Student: An aspartate in one of the target's loops faces an arginine of our minibinder. The target is a CHRD domain-containing protein from Hypocreomycetidae.

Target sequence: MKASILAVAAFAASVIATPVHKDKNPKSPFVFTSTYSIVATPDQVVNPQNQFTGGLAGAIGYYNFGINSYENTICYNITLVGFQGEYQSGADTATHIHEAPRGQSGPPRIALPNPDPVDQSAIRRSIGCLTGPFMTGIETNGIDTGTSFHVSQIEAGPMGFFADVHSSLAVPGAVRGQFGRKNR

Starting binder: MSEEQREYYKEILRHMLRFYLKLVKKGRLTEEQLKIQLKPIVKQAKSVGFTKEEFLEVFEEVYKEVLE

Predicted structure:
Amino acid sequence: MKASILAVAAFAASVIATPVHKDKNPKSPFVFTSTYSIVATPDQVVNPQNQFTGGLAGAIGYYNFGINSYENTICYNITLVGFQGEYQSGADTATHIHEAPRGQSGPPRIALPNPDPVDQSAIRRSIGCLTGPFMTGIETNGIDTGTSFHVSQIEAGPMGFFADVHSSLAVPGAVRGQFGRKNR
Amino acid sequence: MSEEQREYYKEILRHMLRFYLKLVKKGRLTEEQLKIQLKPIVKQAKSVGFTKEEFLEVFEEVYKEVLE
Repeated sequence: MKASILAVAAFAASVIATPVHKDKNPKSPFVFTSTYSIVATPDQVVNPQNQFTGGLAGAIGYYNFGINSYENTICYNITLVGFQGEYQSGADTATHIHEAPRGQSGPPRIALPNPDPVDQSAIRRSIGCLTGPFMTGIETNGIDTGTSFHVSQIEAGPMGFFADVHSSLAVPGAVRGQFGRKNR
Repeated sequence: MSEEQREYYKEILRHMLRFYLKLVKKGRLTEEQLKIQLKPIVKQAKSVGFTKEEFLEVFEEVYKEVLE
């Protein structure tokens, strides 16, 4: 194991021994300023020309997000059913949050870890948290499309964002779901 | 915390660490950037009751899986 990476991990882990910051509402290990539940379906997918493609028939995604905008953190709990083909995208992963209104394409702002299979091609899950600065692996004019993105932008206008996943069998997207009103 | 809940949270931690360590392997994430991303992960691990030793055991496990 590379000693420099071990030293980075040990240094970061030293925070565990420090006093916990006083939070007036520490009811869960994840403190969220907003939450969202999204059902992503094939019929919502558009291509770069904003034409509906039909996505990947038979696929569905359940995307649950919790945002802490004070810490620029988004936690995800993604269940993907009926996905077929391989994950395929020019980005770092094939699972994304994009910035665009309903019915329109737009840049990815967050690349999420792809859901792992629970069994062969039936159910896949991705659970975790990401904290900015964000990266997508897609560049516009040499700048990563996740650069300067902050999760508070989702809170300010959730209907301007969508979640999706891309497949080799449906490259513009297998399923897509628009952010809506926060759950509270 | 039950043993079942602890193992559940370990799997979440493995999944997150795999993601970042794969980016390091690809040259998409530097060691300095990894340090920044580990801070909120460690904070989350602390909040669910992991010790420093438990976090480092999981980190080493995933490191060997991804980078060795």

How is the site arranged?

Tutor: That aspartate is the target's Asp92. Nearby, the binder's first helix lies against target strand residues Ser126 to Leu130, while its second and third helices flank the target's greasy N-terminal helix. All structures here are models, and their effects on binding are computed, not measured.

Student: Take F19M. Phe19, in the binder's first helix, rests against target Thr93, Pro113 and Leu130.

Tutor: Predicted affinity decreases sharply, and the model finds no reliable placement for the binder. A flexible chain may be a poor substitute for a flat ring here.

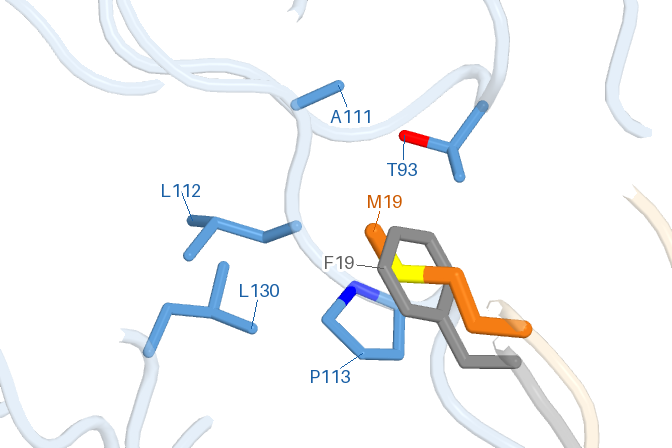
F19M near target Thr93, Pro113 and Leu130, with the old side chain gray, the new one orange and target residues blue. The close-ups each come from a single predicted structure, whose polar contacts are dashed; the text counts only contacts that most of the models share.

Student: What about F19W+L34Y? Leu34, in the binder's second helix, only grazes target Ile5.

Tutor: This variant is predicted to bind much worse. Trp19 keeps Pro113 and Leu130 but loses Thr93, and Tyr34 merely brushes the target helix. Either larger ring could be responsible.

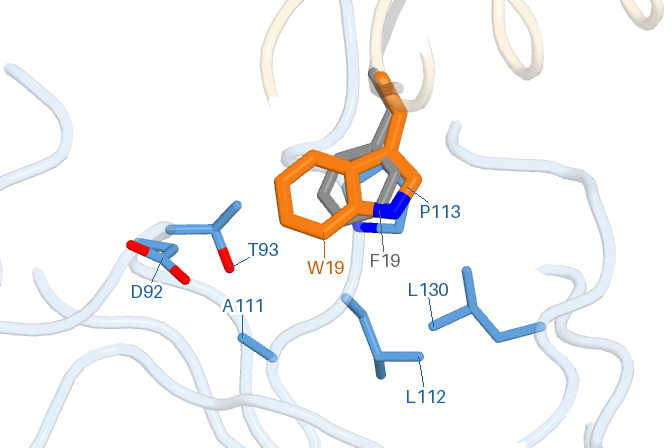
F19W beside target Thr93, Pro113 and Leu130.

Student: And K52Q? The binder's Lys52, in the third helix, lies against target Ala13, Ser14 and Ile16.

Tutor: Predicted affinity is essentially unchanged, so the starting design remains the parent. Gln52 touches only Ala13, suggesting that the lysine's charge and extra reach add little.

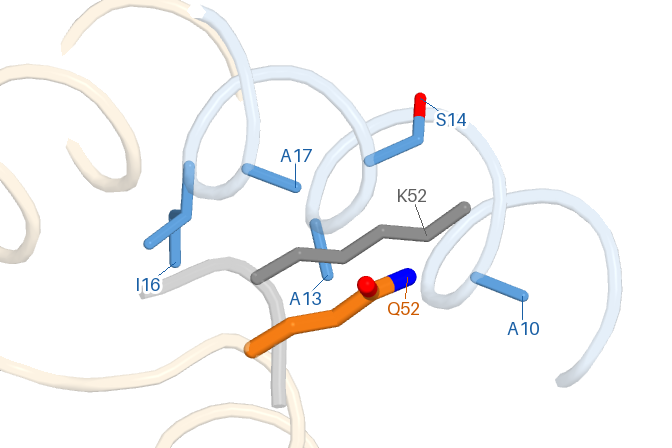
K52Q with target Ala13, Ser14 and Ile16.

Student: In the second helix, Val42 meets target Ala12, Ala13 and Ile16. What does V42A do?

Tutor: It is expected to enhance affinity, and this variant becomes the parent. Ala42 touches only Ile16, but binder Leu34 and Lys39 now reach target Val8 and Phe11. A smaller side chain may let the helices settle together.

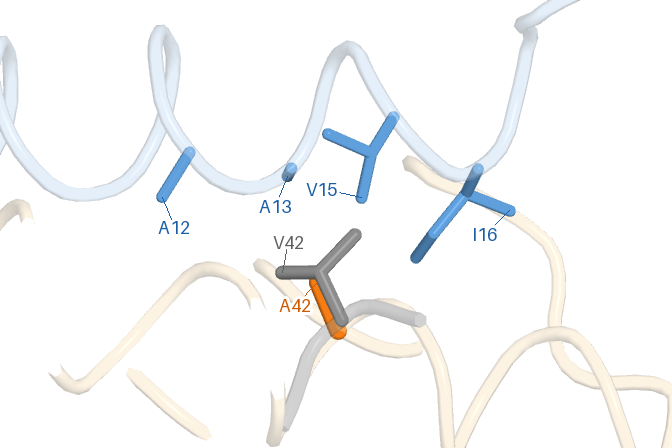
V42A facing target Ala12, Ala13 and Ile16.

Student: How about R28K? The binder's loop residue Arg28 forms salt bridges with target Asp92 and Asp144 and leans on Met135.

Tutor: The variant is far less likely to bind, by the model. Lys28 keeps only the Asp92 bridge. Arginine's broad guanidinium group can probably span two carboxylates in a way that lysine's single amine cannot.

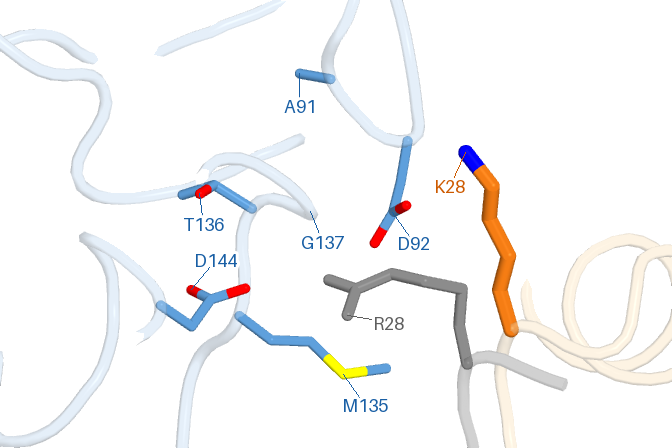
R28K among target Asp92, Met135 and Asp144.

Student: Consider L23N+Y63D. Leu23, in the first helix, touches target Asp92, and Tyr63, in the third, covers target Lys2 and Ile5.

Tutor: Predicted affinity falls steeply, with no dependable model of the complex. Both substitutions remove nonpolar surface and tend to weaken helices, but their effects cannot be separated.

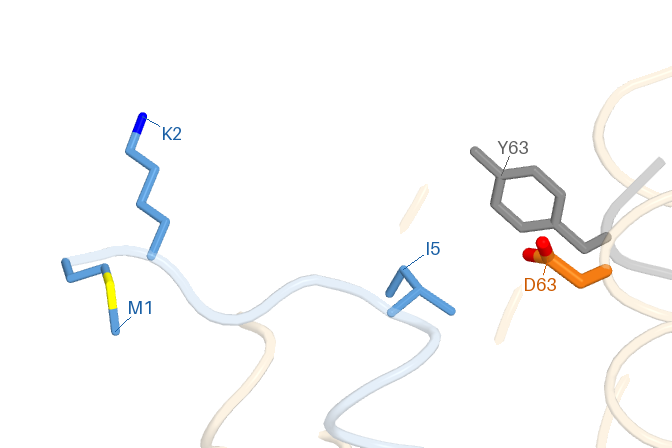
Y63D near target Met1, Lys2 and Ile5.

Student: What if the binder's Ala42, now against target Ile16, takes A42S?

Tutor: It is predicted to bind worse. Ser42 hydrogen-bonds to the target's Ala12 backbone, but binder Leu38 and Lys39 lose target Ala9 and Phe11. With alanine ahead of both valine and serine, this spot seems to favor something small and nonpolar.

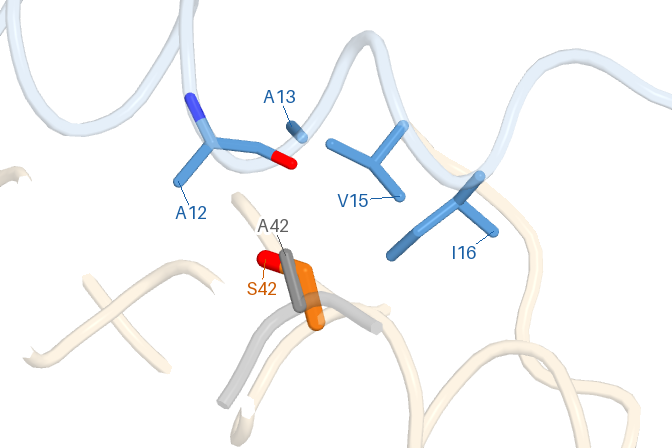
A42S with target Ala12, Val15 and Ile16.

Student: Glu31, early in the second helix, hydrogen-bonds to target Ser4. What follows from E31A?

Tutor: Predicted affinity holds about level, and the parent stays. Ala31 hardly reaches the target, so that hydrogen bond appears dispensable, perhaps because water can replace it.

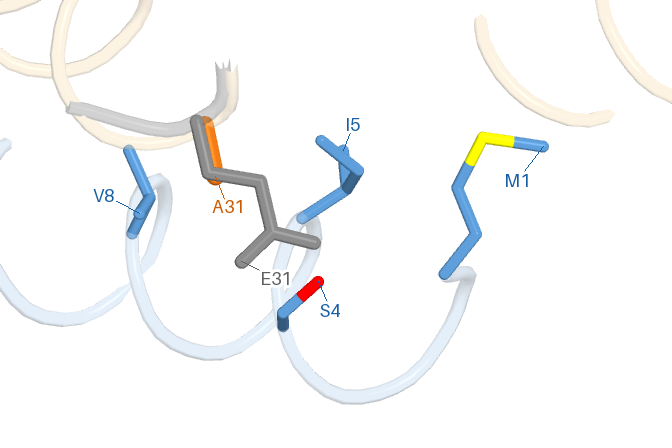
E31A near target Ser4, Ile5 and Val8.

Student: And F19H+S47R? In this parent, Phe19 contacts target Thr93, Ala111, Leu112, Pro113 and Leu130, while Ser47, in the second helix, skims target Phe30.

Tutor: Predicted affinity increases, and both substitutions carry forward. His19 retains only Pro113, while Arg47 forms a salt bridge with target Glu71. The bridge may drive the gain and histidine may suffice as a compact ring, but neither substitution appears alone.

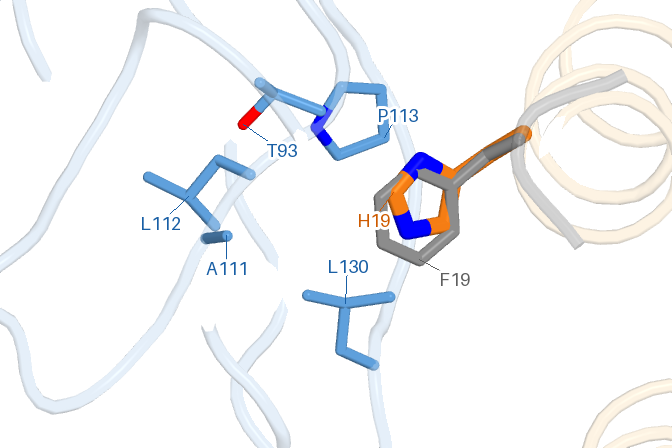
F19H beside target Thr93, Pro113 and Leu130.

Student: The binder's Leu34 sits against target Val8. How does L34W fare?

Tutor: It is expected to reduce affinity greatly. Trp34 still touches Val8, and the small contact shifts elsewhere do not explain such a drop. Crowding is plausible, and would also fit the earlier Tyr34 variant.

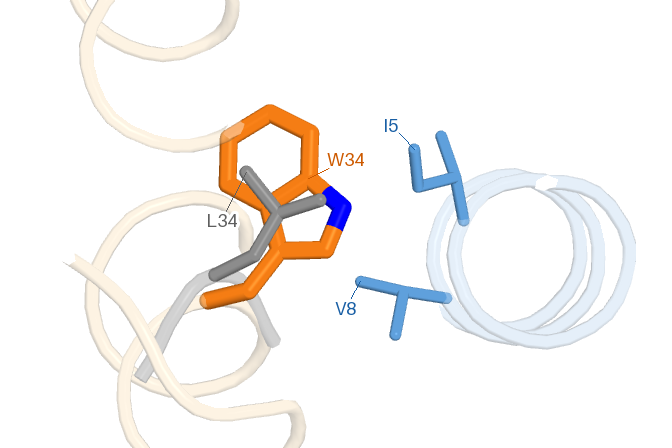
L34W next to target Ile5 and Val8.

Student: What about H15W? His15, in the first helix, lies on target Pro113 and hydrogen-bonds to target Asp116 and Ser126.

Tutor: By the model, binding becomes much less likely, and no trustworthy arrangement emerges. The bulky indole probably cannot reproduce histidine's polar contacts.

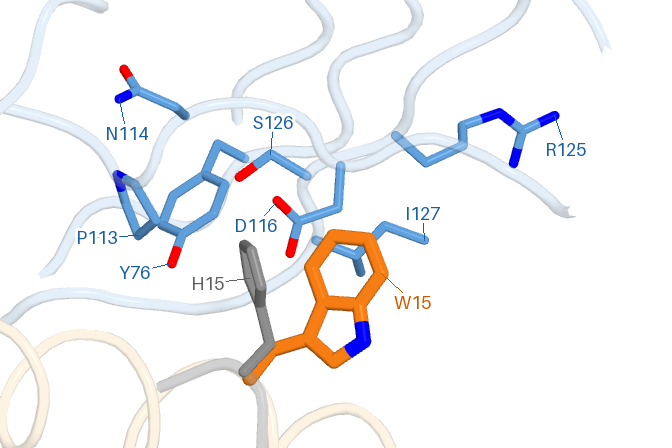
H15W among target Pro113, Asp116 and Ser126.

Student: Take R28A+K43R+K52R. Arg28 bridges the two target aspartates, Lys43 in the second helix grazes target Val15, and Lys52 touches target Ala13 and Ile16.

Tutor: There is a large decrease in predicted affinity. Ala28 loses both salt bridges, while Arg43 rests on Val15 and Arg52 keeps the lysine's partners. Given R28K alone, position 28 is the likeliest cause.

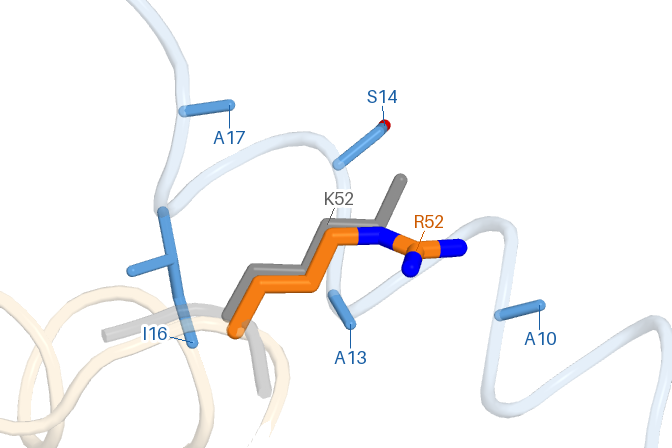
K52R with target Ala13 and Ile16.

Student: And K26R+R28Y? Binder Lys26 hydrogen-bonds to the backbone of target Asp92, right beside Arg28's salt bridges.

Tutor: This pair is predicted to bind far worse, and the binder's position becomes uncertain. Tyrosine offers the aspartates no positive charge, and an arginine two residues earlier apparently cannot stand in.

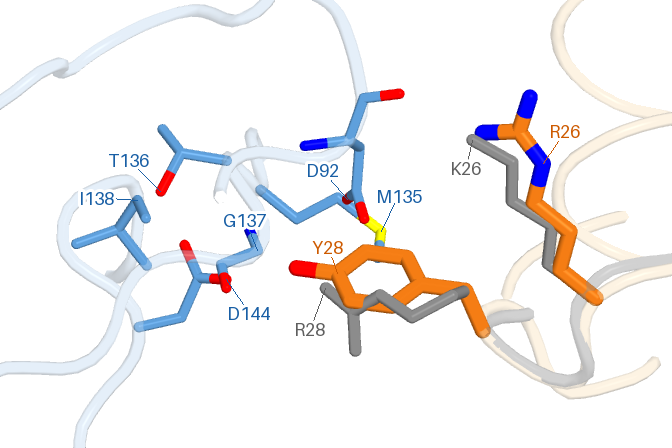
R28Y and K26R laid onto the parent's pose, near target Asp92, Met135 and Asp144.

Student: What does H15R do to the histidine that hydrogen-bonds to target Asp116 and Ser126?

Tutor: The variant is predicted to bind better and becomes the parent. Arg15 forms a salt bridge with Asp116 and a hydrogen bond to the target's Arg125 backbone. A full positive charge probably suits this acidic spot better than histidine or tryptophan does.

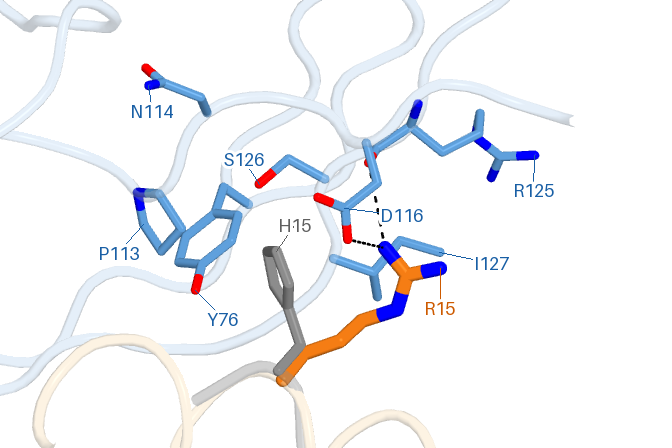
H15R with target Asp116, Arg125 and Ser126.

Student: Consider R28K+Q37K+P40H. Arg28 still holds both aspartates. In the second helix, Gln37 hydrogen-bonds to the target backbone at Thr131 and Pro133, and Pro40 touches Thr131.

Tutor: Together they are expected to reduce affinity. Lys37 and His40 preserve those contacts, but Lys28 again misses Asp144 and Met135, the probable cost. The drop is milder than for R28K alone, though the parent differs too.

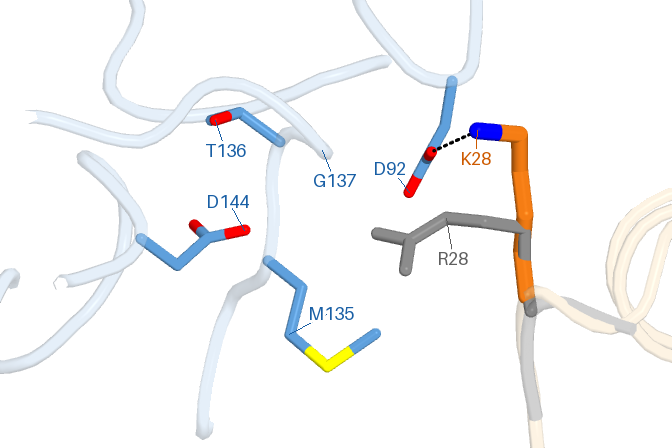
R28K beside target Asp92, Met135 and Asp144.

Student: How about Y8W+Q44F+V48A? Tyr8, in the first helix, has no steady partner. In the second, Gln44 brushes target Thr73, Cys129 and Thr131, and Val48 touches target Pro29.

Tutor: The model finds this variant more likely to bind, making it the parent. Trp8 reaches target Ile127, Phe44 nestles against target Pro29, Phe30 and Cys129, and Ala48 keeps Pro29. Burying more nonpolar surface is a reasonable explanation, though the credit belongs to the set.

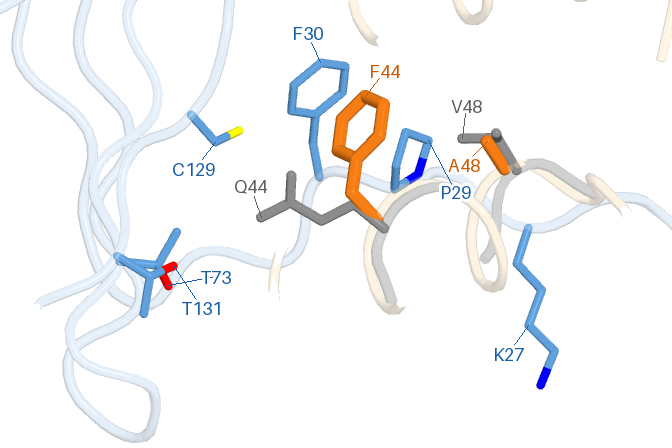
Q44F and V48A near target Pro29, Phe30 and Cys129.

Student: And R15Q+R47E+F55W? Arg15 pairs with target Asp116 and Arg47 with target Glu71, while Phe55, in the third helix, covers target Ala13 and Ile16.

Tutor: Predicted affinity decreases. Trp55 keeps its partners and adds a hydrogen bond to the target's Ala9 backbone, but both salt bridges vanish, and Glu47 brings a like charge toward Glu71. The charge changes probably outweigh the new bond.

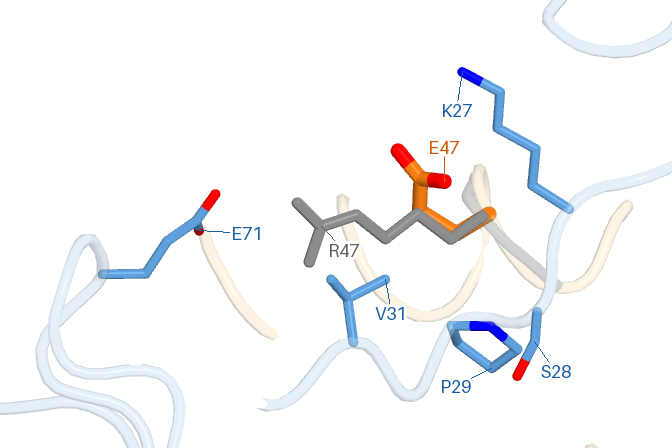
R47E near target Pro29, Val31 and Glu71.

Student: Which design comes out best overall?

Tutor: The one carrying Y8W+H15R+F19H+V42A+Q44F+S47R+V48A. It is predicted to bind far better than the start, and its interface is modelled with confidence.

Final binder: MSEEQREWYKEILRRMLRHYLKLVKKGRLTEEQLKIQLKPIAKFAKRAGFTKEEFLEVFEEVYKEVLE

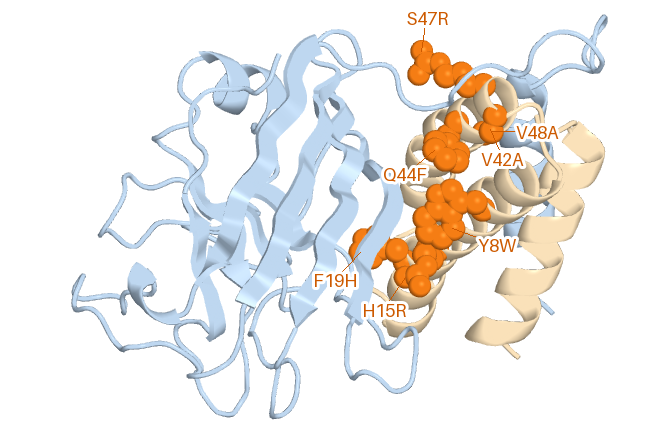
The whole final complex, with the target pale blue, the binder pale orange and side chains that differ from the start as orange spheres.

Student: So what does this target want from a binder?

Tutor: The predictions favor arginines facing its acidic residues: binder position 28 for Asp92 and Asp144, position 15 for Asp116 and, less certainly, position 47 for Glu71. Along the target's N-terminal helix, they favor alanine at binder position 42 and leucine at 34. Aromatics at 8 and 44, covering target Ile127 and the patch around Phe30, are favored together with alanine at 48. Position 19 seems to need a modest ring against target Pro113, whereas the binder's Glu31 and Lys52 tolerate change.

The predictions argue against replacing Arg28, even with lysine, against tryptophan at 15 or 34, methionine at 19 or serine at 42, and against swapping Leu23 and Tyr63 together for small polar residues.